Shaping a minibinder against a VapC family ribonuclease

The target, a VapC toxin family PIN domain ribonuclease from unclassified Bacteroidota: MTYGFDTGFFYRLLDNPDAEAHVREIWAEVLHGTATGVLSFLVCFELYRHGLRGSLPREQTETLVADLPKACRVTPVSSLARCERTARLAHGNGLSMADAFILEAALDHRAERIYTTDADMQRYEGDDLEIVLL

The starting binder, 87 residues long: SELIEELVIELAKIYLNGSPEEQSEKVSEVLKKMEERGMPKEMSIGIPVIVFIVLDEFEDSDDDEDPEEEVKEMAEIFKKFLRWFNQ

The site on the target has a hydrophobic helical face (Phe41, Phe45, Tyr48, Leu52), with Arg49 and Arg53 alongside, and a loop from Pro76 to Ser79. The binder meets it with helices 3 and 4. All structures and binding effects here are computed, not measured in a laboratory. Each mutant is compared with the reference, the best design so far.

Do S28L, I45F and W84I damage binding to the target? They don't; predicted binding improves, and this mutant becomes the reference. In binder helix 3, Phe45 keeps the isoleucine's contacts with target Ser78 and Ser79, adds Val77 and Cys83, and takes over from binder Gly46 a backbone hydrogen bond to Val77. In helix 4, Ile84 touches target Ala66 as well as Pro69, while position 28 stays off the interface. Broader packing may explain the gain, but no replacement is tested alone.

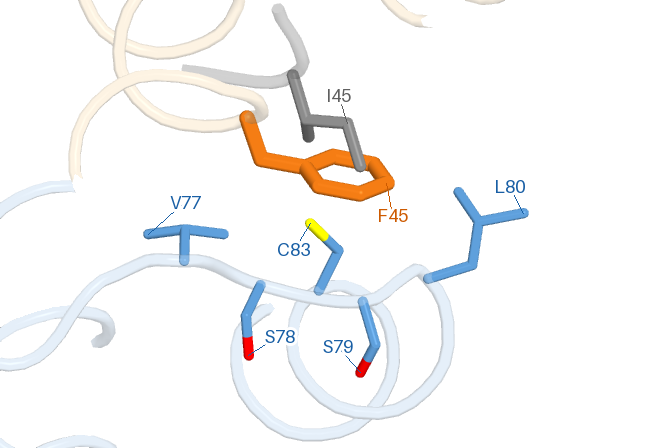
I45F beside target Val77 to Leu80 and Cys83, with the old side chain gray, the new one orange and target residues blue. Dashes in these pictures mark polar contacts in a single prediction; some don't hold up in repeat predictions, and the text doesn't count them.

Do S24V, M43L and E65D help or hurt? They hurt predicted binding. Binder Met43 in helix 3 rests against target Phe41, whereas leucine finds no steady partner. Positions 24 and 65 lie away from the target, so losing methionine's reach is a plausible cause.

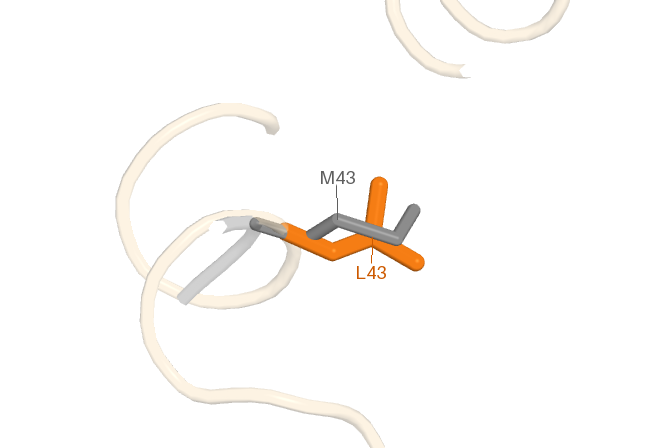
M43L, with the old binder overlaid on the new pose and no target residue near enough to draw.

With D62G, K80A and F81L, does binding drop? No, it is predicted to climb sharply, and all three enter the reference. In helix 4, Leu81 keeps target Phe41, Cys44 and Phe45 but gives up Tyr48 and Val65, while Ala80 touches Tyr48 as lysine did. Binder loop position 62 makes no steady contact. Smaller side chains may let the helix settle better, though the contacts alone do not explain so large a gain.

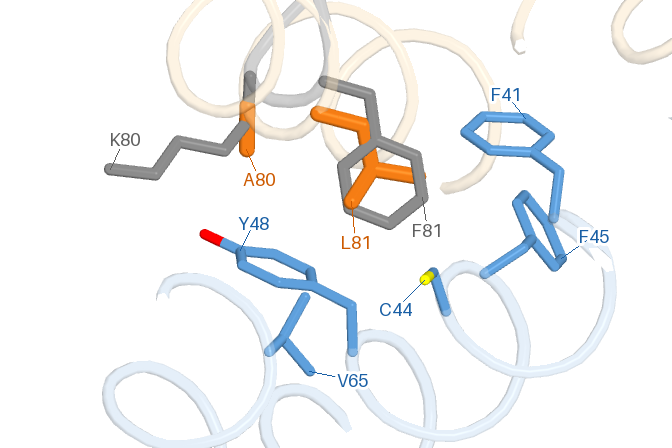
F81L and K80A with target Phe41, Cys44, Phe45, Tyr48 and Val65.

Does E76A disrupt association with the target? No, modelled association is about the same, and the reference stays. Binder Glu76 in helix 4 leans on target Leu52 and alanine does not, which suggests that this contact contributes little.

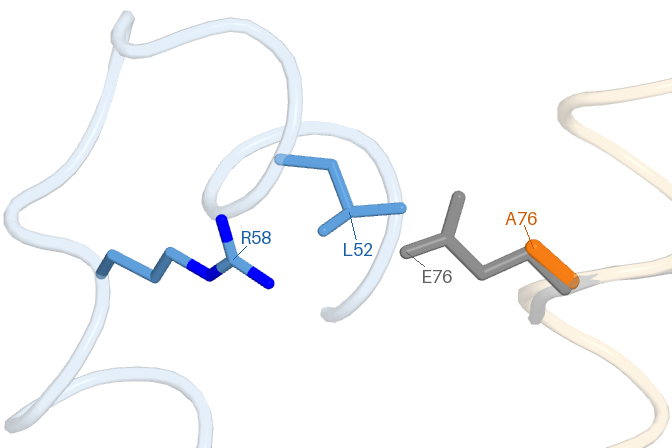
E76A near target Leu52 and Arg58.

Does E76L damage binding? It doesn't; predicted binding is stable, and Glu76 is kept. Leucine preserves the contact with target Leu52, but a hydrophobic partner there seems to offer no advantage.

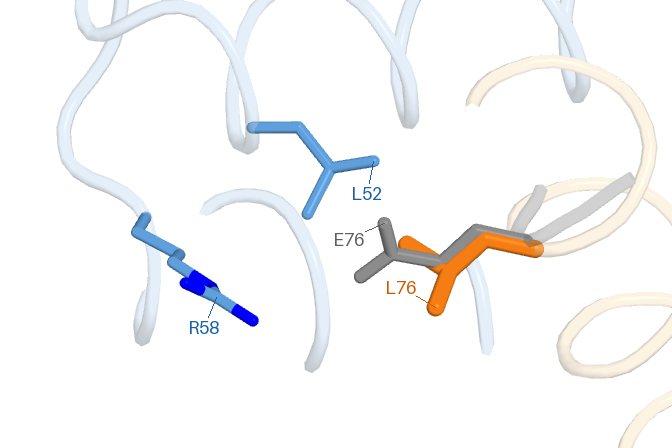
E76L near target Leu52 and Arg58.

Does I77T help or hurt? It hurts computed binding. Binder Ile77 in helix 4 nestles among target Phe45, Tyr48, Arg49 and Leu52. The smaller, more polar threonine loses Leu52, and binder Phe78 loses target Phe41. New salt bridges from binder Glu70 and Glu73 to target Arg49 apparently cannot repay the lost packing.

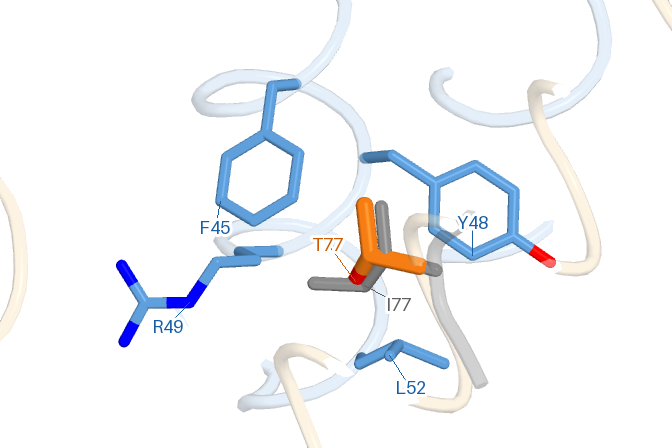
I77T among target Phe45, Tyr48, Arg49 and Leu52.

With K41Y, F45S and E57W, all in helix 3, does binding drop? Yes, predicted binding drops steeply. Binder Ser45 touches target Pro76 and Ser78 but loses Val77 and Ser79, and Tyr41 loses the lysine's faint contact with Pro76. Trp57 exchanges a like-charge approach to target Glu46 for packing against target Phe45 and Arg49. That looks favorable, so the missing ring at binder position 45 is a likelier culprit, though unproven.

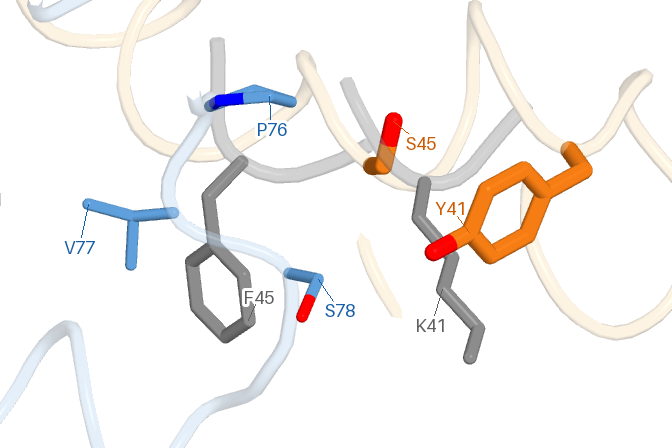
F45S and K41Y near target Pro76, Val77 and Ser78, with the old binder overlaid on the new pose.

Does I77Y disrupt association? Yes, predicted association is severely disrupted. The mutant cannot be placed reliably on the target, so its contacts are unknown. Tyrosine may be too bulky for the space that isoleucine fills between target Phe45, Tyr48, Arg49 and Leu52.

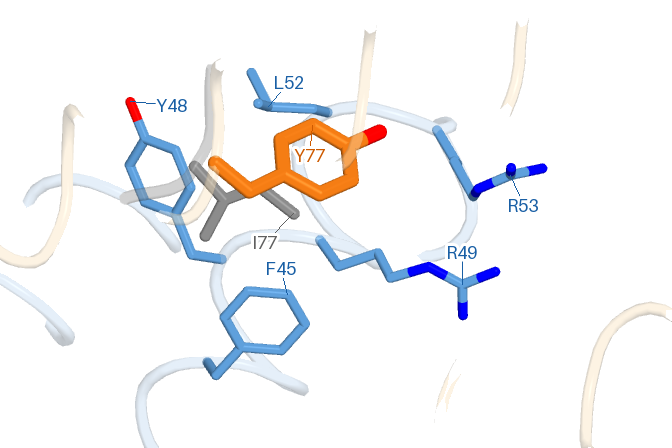
I77Y with target Phe45, Tyr48, Arg49, Leu52 and Arg53.

Does I50F help or hurt? It hurts predicted binding badly. Binder Ile50 in helix 3 sits against target Phe41, Leu42 and Phe45; phenylalanine keeps the first two but trades Phe45 for Val77. Binder Met74 and Phe78 also lose target Phe45 and Phe41 respectively, suggesting that the ring crowds its neighbors off the hydrophobic face.

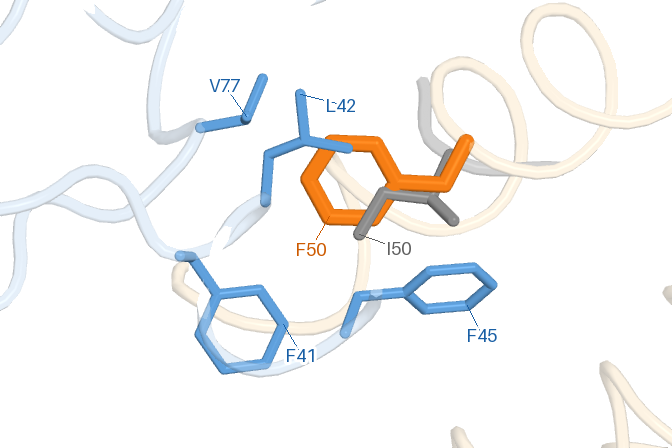
I50F with target Phe41, Leu42, Phe45 and Val77.

With G46S, does binding drop? No, it is predicted to climb, and Ser46 joins the reference. In helix 3, glycine only grazes target Phe41 and Val77. Serine packs against both and hydrogen bonds to the Val77 backbone, so it probably fills a small gap while satisfying a polar group.

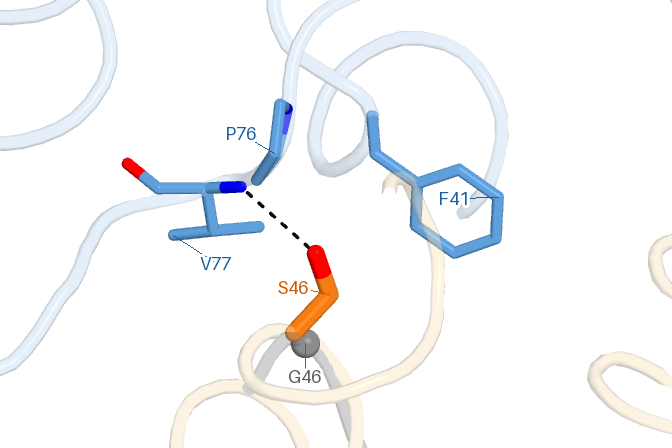
G46S beside target Phe41, Pro76 and Val77.

Do E42D, E65D and N86T disrupt association? Yes, modelled association weakens. Binder Glu42 in helix 3 brushes target Phe41, Val74 and Pro76, while the shorter aspartate settles on Pro76. Binder positions 65 and 86 have no steady partner before or after. These contacts do not explain the loss.

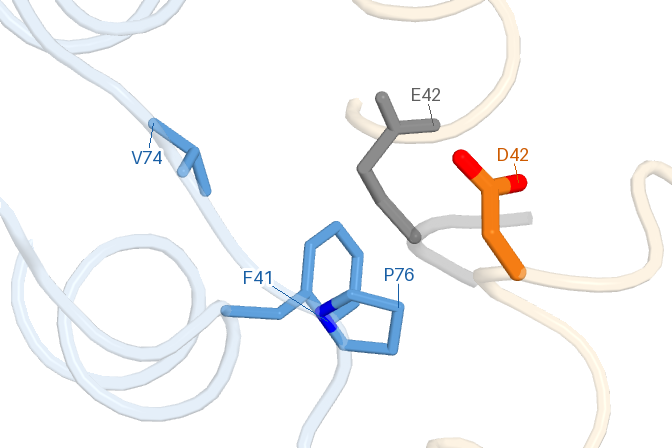
E42D near target Phe41, Val74 and Pro76.

Do E42D, F45Y and E65D damage binding? They do; predicted binding suffers. Binder Phe45 now lies along target Ser78, Ser79, Leu80 and Cys83, whereas tyrosine reaches only Val77 and Ser78, and binder Ser46 and Ile50 stop packing against Val77. The hydroxyl may shift the ring, but both aspartates also appear in the previous mutant, so tyrosine cannot be singled out.

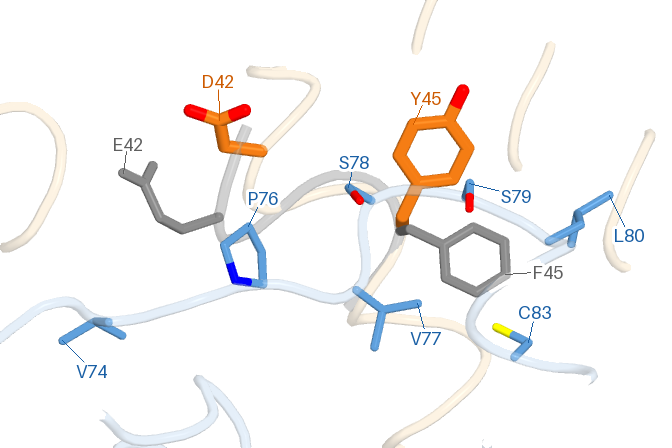
F45Y and E42D with target Val74, Pro76 to Leu80 and Cys83.

Do F45N, V49L and V54W help or hurt? They hurt computed binding greatly. Binder Asn45 touches only target Pro76, abandoning all the ring's partners. Further along helix 3, Leu49 adds target Cys83 to Val77 and Phe101, and Trp54 adds target Arg49 to Phe45. As with serine, a small polar residue at binder position 45 seems a poor fit, although the added bulk may also cost something.

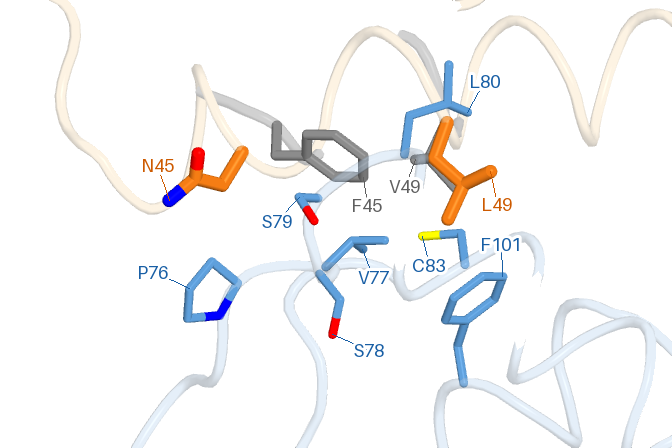
F45N and V49L with target Pro76 to Leu80, Cys83 and Phe101.

With M43N, F45I and F85Y, does binding drop? Yes, predicted binding drops. Binder Asn43 loses target Phe41, and Ile45 retains only Leu80. In helix 4, Tyr85 keeps target Phe41 and Pro69, trades Val74 for Cys44 and Val65, and hydrogen bonds to the Val65 backbone. The thinner packing of helix 3 may outweigh that bond.

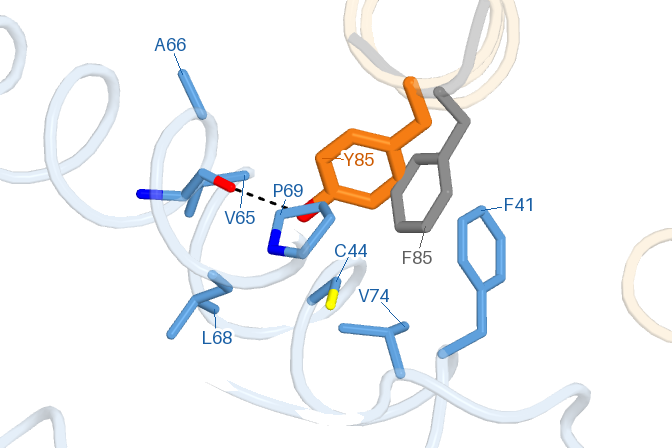
F85Y with target residues including Phe41, Cys44, Val65, Pro69 and Val74.

Do M43L, I77D and A80R disrupt association? Yes, it is predicted to weaken greatly. Binder Asp77 forms a salt bridge with target Arg49 but loses Tyr48 and Leu52. Leu43 again misses target Phe41, while Arg80 touches Tyr48 as alanine did. Placing a charge in a largely hydrophobic pocket probably costs more than the bridge returns, though its effect is not isolated.

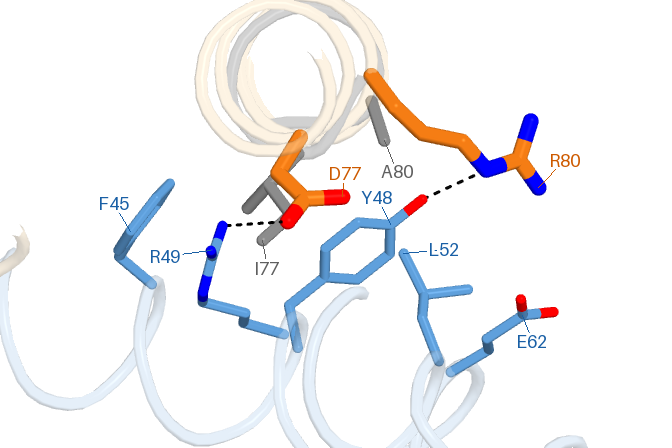
I77D and A80R with target Phe45, Tyr48, Arg49, Leu52 and Glu62.

Do E42L, S46M and L81T damage binding? They do; predicted binding suffers heavily, and no trustworthy arrangement of the complex emerges. Methionine may overfill the gap beside target Phe41 and Val77, and threonine may cover target Phe41, Cys44 and Phe45 poorly. Without reliable contacts, these ideas and any role for binder Leu42 remain conjecture.

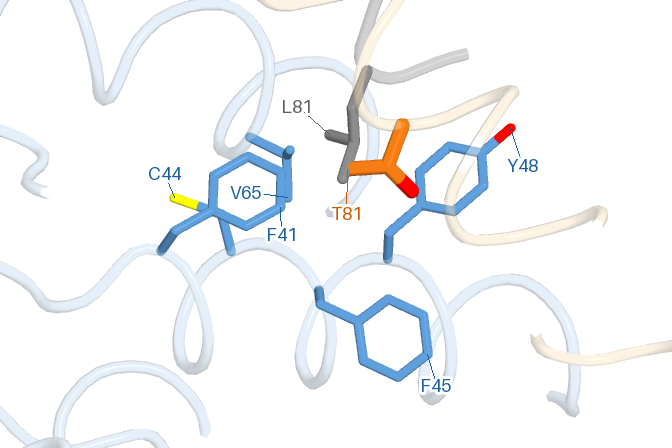
L81T with target Phe41, Cys44, Phe45, Tyr48 and Val65.

The best design carries S28L, I45F, G46S, D62G, K80A, F81L and W84I: SELIEELVIELAKIYLNGSPEEQSEKVLEVLKKMEERGMPKEMSFSIPVIVFIVLDEFEDSGDDEDPEEEVKEMAEIFKALLRIFNQ

Its interface is modelled with confidence, and its predicted binding is far better than that of the start.

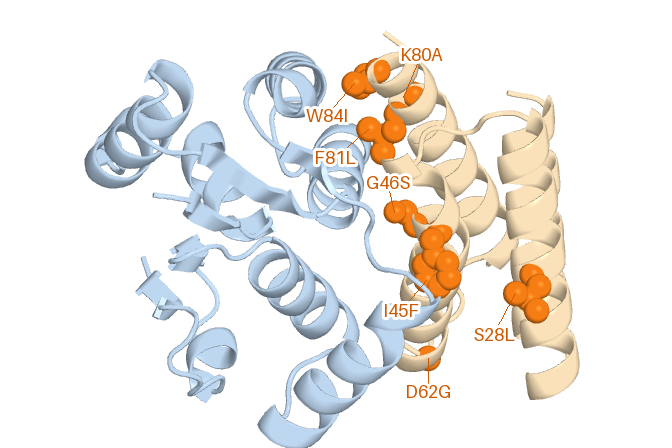
The final complex, with the target pale blue, the binder pale orange and side chains that differ from the start as orange spheres.

What does this target want from a binder? The predictions favor closely fitted hydrophobic side chains over target Phe41 and Phe45. Single replacements support isoleucine at binder positions 50 and 77, and a small hydrogen-bonding serine at 46, facing the target Val77 backbone. Combined replacements, which are weaker evidence, favor binder Phe45 along the target loop, Met43 against target Phe41, and compact Ala80, Leu81 and Ile84 in helix 4. Binder Glu70 and Glu73 pair with target Arg53, while position 76 tolerates glutamate, alanine or leucine.

The predictions disfavor aromatic rings at binder positions 50 and 77, polar or charged residues at 77, and probably small polar residues at 45. Extra salt bridges to target Arg49 do not appear to compensate for lost hydrophobic packing.